Student: The target is an acylphosphatase from Bacteroidota. Its sequence is: MEHINITISGRVQGVWFRKYTQTQAIKLGIKGFVKNLPDGSVYAEAEAEQPILDRFIAWCYVGSPLSSVKEVKWEQGDVQHFSAFEIR

The starting antibody Fv, numbered sequentially along each chain, is: VH: EVQLVESGGGLVQPGGSLRLSCAASGFTSDINLTHWVRQAPGKGLEWVAAILLSSGSPYYADSVKGRFTISADTSKNTAYLQMNSLRAEDTAVYYCSRLSNYLAFEVWGQGTLVTVSS VL: DIQMTQSPSSLSASVGDRVTITCRASQDKVKRVAWYQQKPGKAPKLLIYSTSYLQSGVPSRFSGSRSGTDFTLTISSLQPEDFATYYCQQMRNYLVTFGQGTKVEIK

Co-folded model of the target and the binder:
Amino acid sequence: MEHINITISGRVQGVWFRKYTQTQAIKLGIKGFVKNLPDGSVYAEAEAEQPILDRFIAWCYVGSPLSSVKEVKWEQGDVQHFSAFEIR
Amino acid sequence: EVQLVESGGGLVQPGGSLRLSCAASGFTSDINLTHWVRQAPGKGLEWVAAILLSSGSPYYADSVKGRFTISADTSKNTAYLQMNSLRAEDTAVYYCSRLSNYLAFEVWGQGTLVTVSS
Amino acid sequence: DIQMTQSPSSLSASVGDRVTITCRASQDKVKRVAWYQQKPGKAPKLLIYSTSYLQSGVPSRFSGSRSGTDFTLTISSLQPEDFATYYCQQMRNYLVTFGQGTKVEIK
């Protein structure tokens, strides 16, 4: 069980990004949350086994169909034990 | 069949330029983050640059910033490495690779040799 | 800057030997690595991703592990086709770093 904090930059708000992120997280069995940040980026925290988190990171480089992802940054963090994957 | 083919290598004088190509075929992966990795004769692997094909966002190693430019033509499924102001230490085999969904270099091309010499 | 330091730089071994190669990360931020095998004149071949997971088609005699900042590749019983150079690799964000390599030679 690992935890990542991830920030996605580009044209990533107003393009259903958070909904697509939640759908992917549920498909992969990932717990956590995703939210929009005031600077126009999307922020997520995700918990799963590392190979599953790496698949999630790979998806973030693709993003939602109408998005244009320019940068994905992630860091390992402490496990919080999320019970679901929420849009905040 | 998944393939990457590099081309454009050759002999060039110091200060010269070359453009490398990495043509991709057969890929079904969702991620399209294409990388260049080089290997000097008798030396190890050194990451050079990457491009996220969907947005055209480039990334560079410090050793090549300002001299190399990575680009892509999505209609040809091809990435390019424009190498300017070449130096002897740029002599290497240049490989391209695409990042897998597990963030590892699963598929590599055969490499193209760049020799920078007087 | 993240550095990946491999040890040993080279080793000599016989068929059937257990071989261990270590890759040390300069920072605790490195949580997983990939391992590659490279033979002369060939492109690298992915062996292990995410520290311990075998790539499809890789023999089970290869294994990977982590202890703190030390990552280890083990070949449990060396075969003739395993004489090659091995590299570790980390990626954080877009930044990729390889270890300097470990050459495994016939004794």
């Amino acid at each position: 069980m690992e935890h990542i904090n991830i920030t996605i930059s580009g044209r990533v708000q107003g393009v259903w990004f958070r909904k697509y992120t939640q759908t992917q997280a549920i498909k992969l069995g990932i717990k956590g949350f995703v939210k929009n940040l005031p600077d126009g980026s999307v922020y997520a925290e995700a918990e799963a086994e590392q190979p599953i988190l790496d698949r999630f990171i790979a998806w973030c480089y693709v993003g939602s169909p109408l998005s244009s992802v320019k940068e994905v940054k992630w860091e390992q963090g402490d496990v919080q034990h999320f019970s679901a994957f929420e849009i905040r | 069949e998944v393939q990457l083919v590099e081309s454009g290598g050759g002999l060039v004088q110091p200060g010269g330029s070359l453009r490398l190509s990495c043509a991709a075929s057969g890929f079904t992966s969702d991620i399209n983050l294409t990388h260049w990795v080089r290997q000097a004769p008798g030396k190890g692997l050194e990451w050079v640059a990457a491009i996220l094909l969907s947005s055209g966002s480039p990334y560079y190693a410090d050793s090549v910033k300002g001299r190399f430019t990575i680009s892509a033509d999505t209609s040809k499924n091809t990435a390019y490495l424009q190498m300017n102001s070449l130096r002897a230490e740029d002599t290497a085999v240049y490989y391209c690779s695409r990042l897998s969904n597990y963030l590892a270099f699963e598929v590599w091309g055969q490499g193209t040799l760049v020799t920078v010499s007087s | 800057d993240i550095q990946m330091t491999q040890s040993p730089s080279s080793l000599s071994a016989s068929v059937g030997d257990r071989v261990t190669i270590t890759c040390r990360a300069s920072q605790d931020k490195v949580k997983r690595v990939a391992w590659y095998q490279q033979k002369p004149g060939k492109a690298p071949k992915l062996l292990i991703y995410s520290t311990s997971y075998l790539q499809s088609g890789v023999p089970s005699r290869f294994s990977g592990s982590r202890s703190g900042t030390d990552f280890t590749l083990t070949i449990s019983s060396l075969q003739p086709e395993d004489f090659a150079t091995y590299y570790c690799q980390q990626m954080r964000n877009y930044l990729v770093t390889f270890g300097q390599g470990t050459k495994v030679e016939i004794k």

Where does it sit?

Tutor: On the target's helical stretch from Gln50 to Val62 and the neighbouring strand residues, chiefly Val69 to Gln76. Every effect on binding here is a computational judgement from a predicted structure of the interface, not a measurement.

Student: What does heavy Y59F with light V30L do?

Tutor: The modelled interaction gets stronger, and this becomes the template, the design that later swaps build on. Without its hydroxyl, heavy Phe59 gives up a hydrogen bond to the target's Lys70 backbone and lies against Glu71. Light 30 makes no lasting contact either way. Neither swap can claim the credit alone.

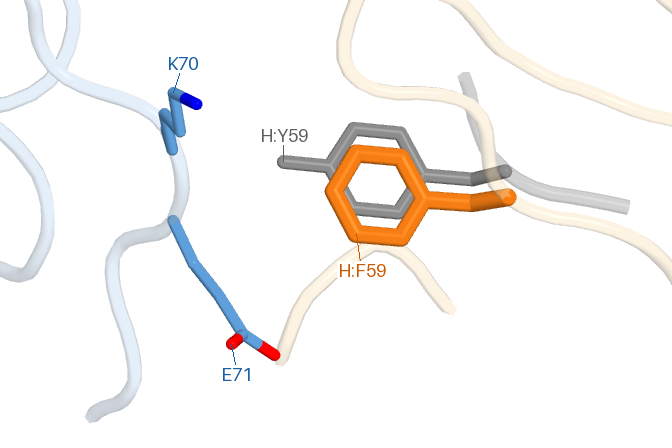
Heavy Y59F beside target Lys70 and Glu71, with the old side chain gray, the new one orange and target residues blue. Here and below, any dashes link polar atoms that lie close in one sampled model; the text goes by what most predictions agree on, which may be fewer bonds.

Student: And light S50Y/R92I?

Tutor: A large predicted loss, with no reliable placement of the antibody. Light Ser50 normally rests on target Pro51 and hydrogen-bonds to Asp54, where tyrosine may be too bulky. Light Arg92 only grazes Trp74 and Glu75.

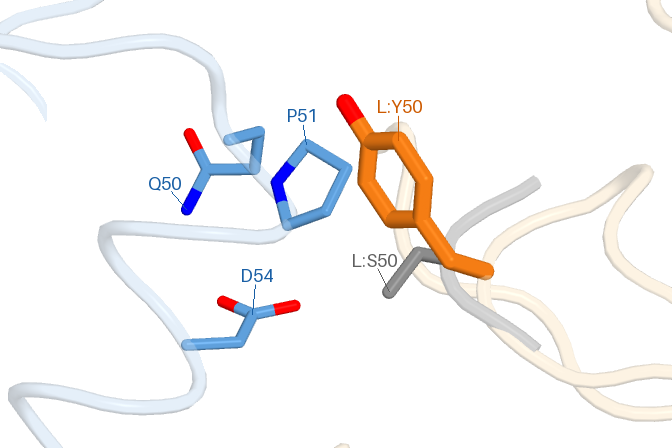
Light S50Y near target Gln50, Pro51 and Asp54.

Student: What about heavy L52M/Y102H/L103H?

Tutor: The modelled interaction gets much weaker. Heavy Met52 adds target Tyr61 to its Val69 contact, while His102 keeps Arg55 but loses Pro51. His103 even gains a hydrogen bond to Tyr61, yet a polar ring may suit the greasy Ile57 and Trp74 less than leucine does.

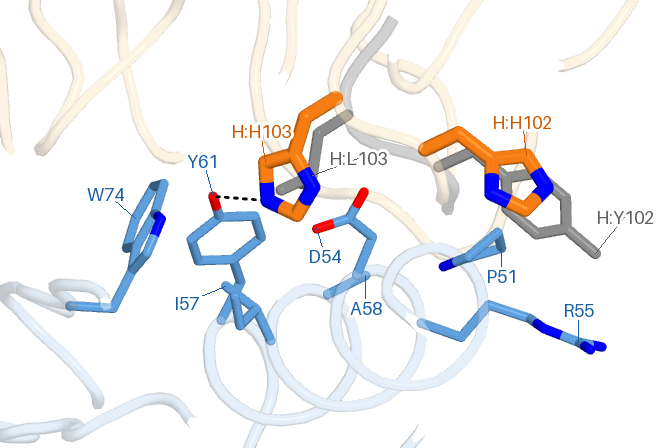
Heavy L103H and Y102H among target Pro51, Asp54, Arg55, Ile57, Tyr61 and Trp74.

Student: Suppose the step is heavy S57A/F59Y?

Tutor: The prediction is essentially unchanged, so the template stays. Heavy Ala57 still touches target Lys70 but cannot hydrogen-bond to its backbone. Tyr59 regains such a bond and leaves Glu71, so the changes may offset each other.

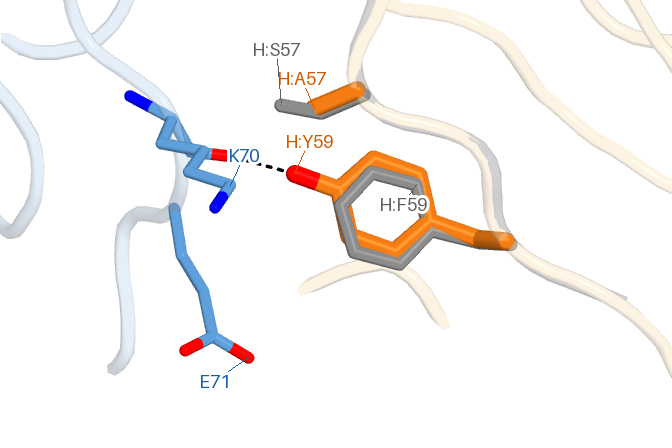
Heavy F59Y and S57A beside target Lys70 and Glu71.

Student: How does heavy L52V with light K31R fare?

Tutor: It brings a large predicted loss. The shorter heavy Val52 no longer reaches target Val69, and heavy Ser55 and Ser57 lose their hydrogen bonds to that strand, suggesting that leucine supports the loop. Light Arg31 keeps Gln76, drops Glu2 and makes a backbone hydrogen bond to Gln50.

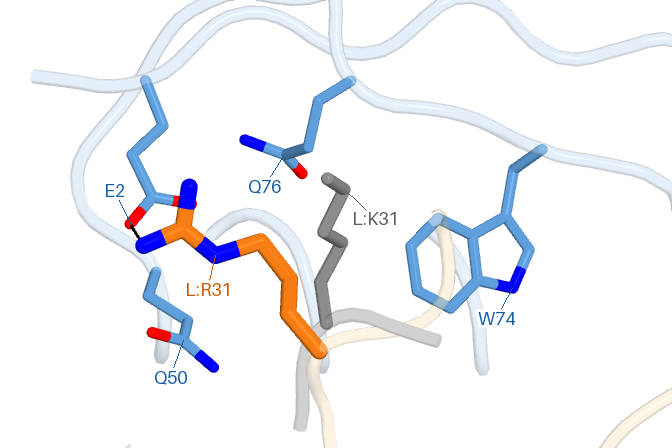
Light K31R near target Glu2, Gln50, Trp74 and Gln76, with the old binder laid onto the new pose.

Student: And light R32G/R92W?

Tutor: The modelled interaction weakens. Light Trp92 lies against target Trp74 and hydrogen-bonds to its backbone, but Gly32 forfeits arginine's salt bridge to Asp54 and only brushes Gln50. The lost charge pair plausibly outweighs the new packing.

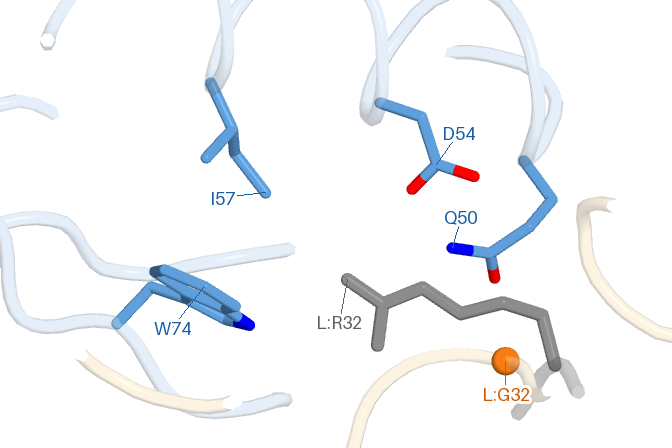
Light R32G near target Gln50, Asp54, Ile57 and Trp74.

Student: What comes of heavy I31F/L53Y with light K31R?

Tutor: A predicted gain, and a new template. Heavy Phe31 keeps isoleucine's contacts with target Ala58 and Tyr61 and extends to Val62, covering more nonpolar helix surface. That is a plausible cause, though not an isolated one. Heavy 53 has no lasting contact before or after, and light Arg31 again keeps Gln76 while losing Glu2.

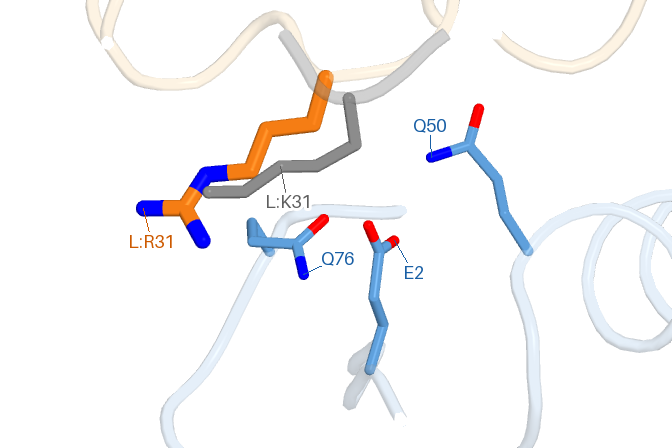
Light K31R near target Glu2, Gln50 and Gln76.

Student: What about heavy Y102M/L103V with light R32L?

Tutor: The predicted loss is large, and no dependable pose emerges. The swaps remove heavy Tyr102's ring from target Pro51 and Arg55, shorten heavy Leu103 beside Ile57 and Trp74, and take away light Arg32's charge opposite Asp54. Any of these could be responsible.

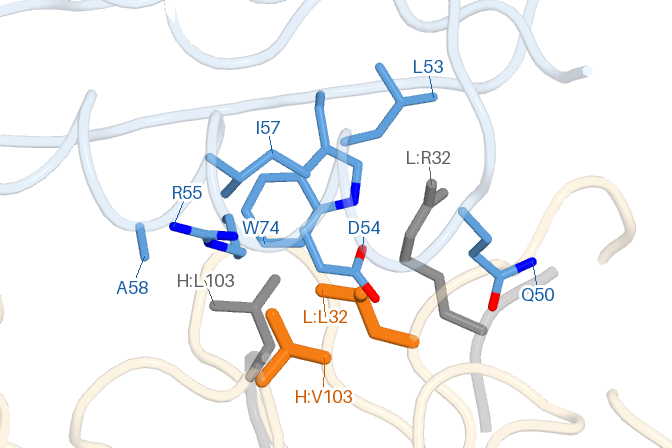
Light R32L and heavy L103V near target Asp54, Ile57 and Trp74, with the variant laid onto the earlier design's pose.

Student: And heavy L33D/L103G?

Tutor: The modelled interaction becomes far weaker, with the placement uncertain. Aspartate puts a charge where heavy Leu33 meets target Tyr61, and glycine removes the side chain lying against Asp54, Ile57 and Trp74. Both probably cost hydrophobic packing.

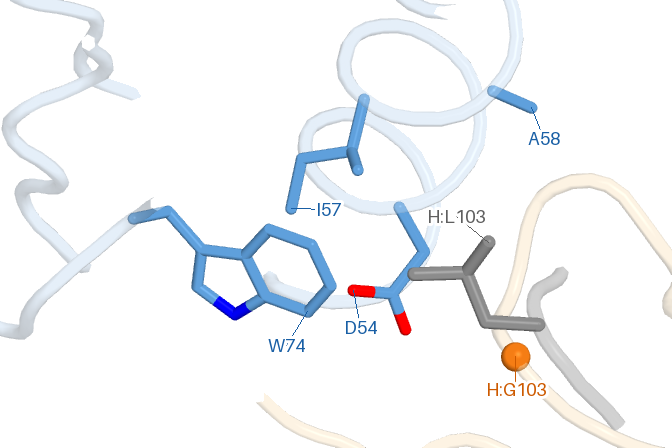
Heavy L103G near target Asp54, Ile57, Ala58 and Trp74, with the variant laid onto the earlier design's pose.

Student: What does heavy L52E/N101Q do?

Tutor: It gives a predicted loss. Heavy Glu52 only skims target Tyr61, which leucine sits against in this template, and heavy Ser57 loses its bond to Lys70. A charge may fit poorly there. Heavy Gln101 preserves the backbone hydrogen bond with Arg55 but shifts its packing from Ala58 to Arg55.

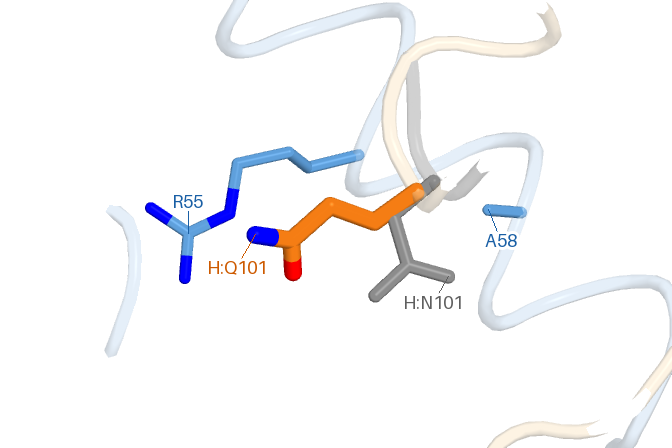
Heavy N101Q beside target Arg55 and Ala58.

Student: How about heavy S57R/L103N?

Tutor: A large predicted loss, without a trustworthy pose. Heavy Arg57 brings bulk and positive charge to where serine bonds to target Lys70. Asn103 is close to leucine in size but polar, hinting that Ile57 and Trp74 need a greasy partner.

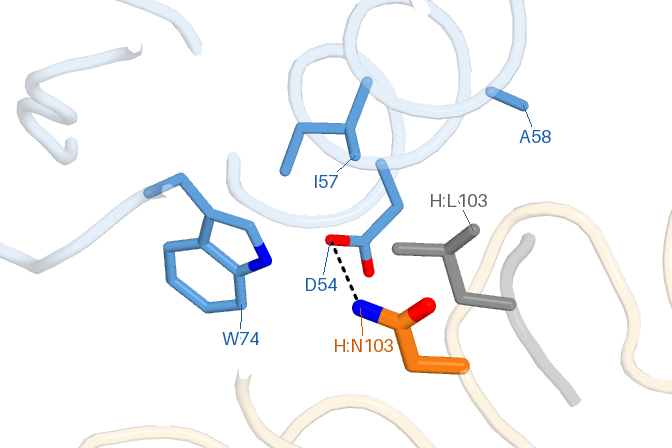
Heavy L103N near target Asp54, Ile57, Ala58 and Trp74.

Student: And light N93P/Y94R?

Tutor: The modelled interaction strengthens, so this becomes the template. Light Pro93 gives up asparagine's hydrogen bonds to target Tyr61 and Trp74, packs against Lys73 and Trp74, and may stiffen the loop. Where light Tyr94 merely grazes Tyr61 and Glu71, arginine forms a salt bridge with Glu71, despite the positive Lys73 nearby. Either swap or both could be helping.

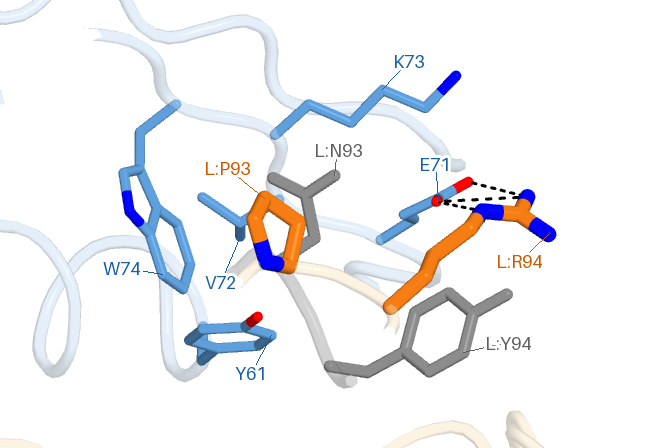
Light N93P and Y94R near target Tyr61, Glu71, Lys73 and Trp74.

Student: What happens with heavy F31N/S55I?

Tutor: The modelled interaction gets weaker. Heavy Asn31 loses target Tyr61 and hardly reaches Ala58 and Val62. Heavy Ile55 lies along Ser68, Val69 and Lys70 but lacks serine's hydrogen bond to the Val69 backbone. The added packing apparently cannot make up for these losses.

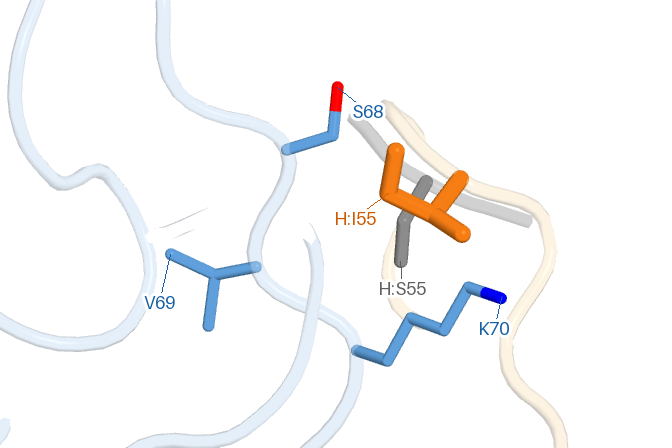
Heavy S55I beside target Ser68, Val69 and Lys70.

Student: And heavy S57D with light S50Y?

Tutor: A large predicted loss, leaving the pose unresolved. Heavy Asp57 might seem a match for target Lys70, but serine's bond is to the backbone, whose carbonyl would repel a carboxylate. Light Tyr50 may again crowd Pro51 and Asp54, so aspartate's share is unclear.

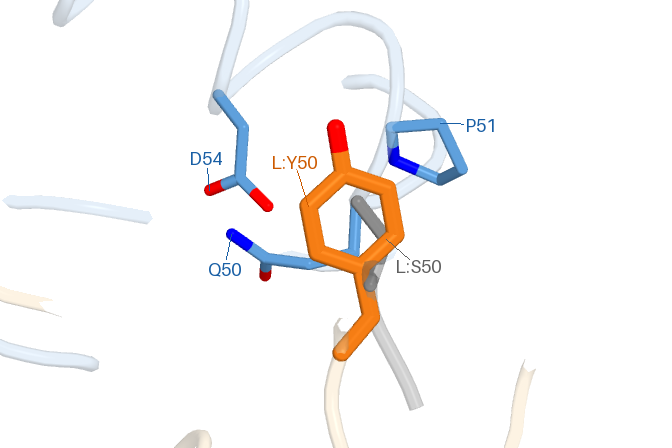
Light S50Y near target Gln50, Pro51 and Asp54.

Student: What about heavy S55W with light S50Q?

Tutor: The modelled interaction is much weaker, with no convincing placement. Both swaps enlarge a serine that hydrogen-bonds to the target, heavy 55 at Val69 and light 50 at Asp54. Crowding is a reasonable guess.

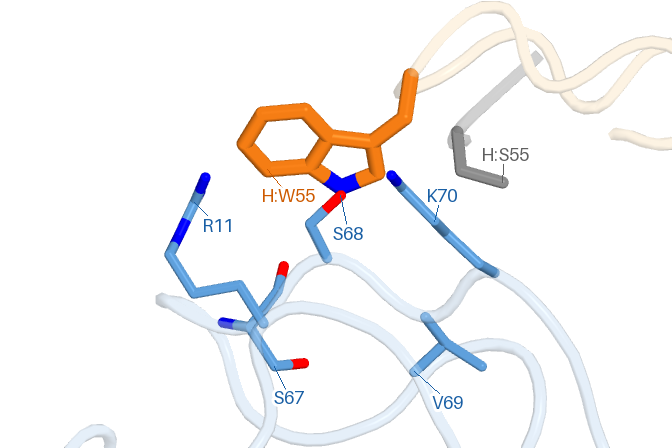
Heavy S55W near target Arg11, Ser67, Ser68, Val69 and Lys70.

Student: Which design comes out best overall?

Tutor: The template carrying heavy I31F/L53Y/Y59F and light V30L/K31R/N93P/Y94R. It shows a large predicted gain over the start and a confidently modelled interface, where light Arg31 now forms a salt bridge with target Glu2. Its sequence is: VH: EVQLVESGGGLVQPGGSLRLSCAASGFTSDFNLTHWVRQAPGKGLEWVAAILYSSGSPFYADSVKGRFTISADTSKNTAYLQMNSLRAEDTAVYYCSRLSNYLAFEVWGQGTLVTVSS VL: DIQMTQSPSSLSASVGDRVTITCRASQDKLRRVAWYQQKPGKAPKLLIYSTSYLQSGVPSRFSGSRSGTDFTLTISSLQPEDFATYYCQQMRPRLVTFGQGTKVEIK

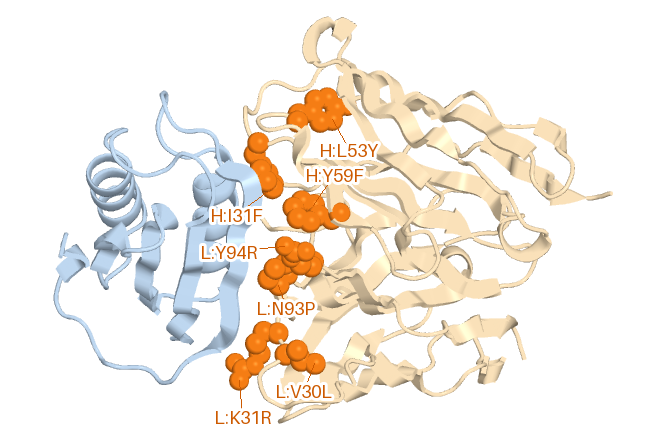
The final complex, with the target pale blue, the binder pale orange and side chains that differ from the start as orange spheres.

Student: So what does this target want?

Tutor: The predictions favor nonpolar cover for its helix: leucine at heavy 103 against Ile57 and Trp74, leucines at heavy 33 and 52 against Tyr61, phenylalanine at heavy 31 reaching Val62, and tyrosine at heavy 102 over Pro51 and Arg55. They favor arginines at light 32 and 94 opposite Asp54 and Glu71, with proline at light 93 beside Trp74. Small serines suit light 50, bonding to Asp54, and heavy 55 and 57, bonding to the strand's backbone, though alanine at heavy 57 is tolerated alongside Tyr59.

The predictions disfavor enlarging those serines, removing light Arg32's charge, and making the hydrophobic positions smaller or polar. Since every step combines swaps, each single-position preference remains an inference.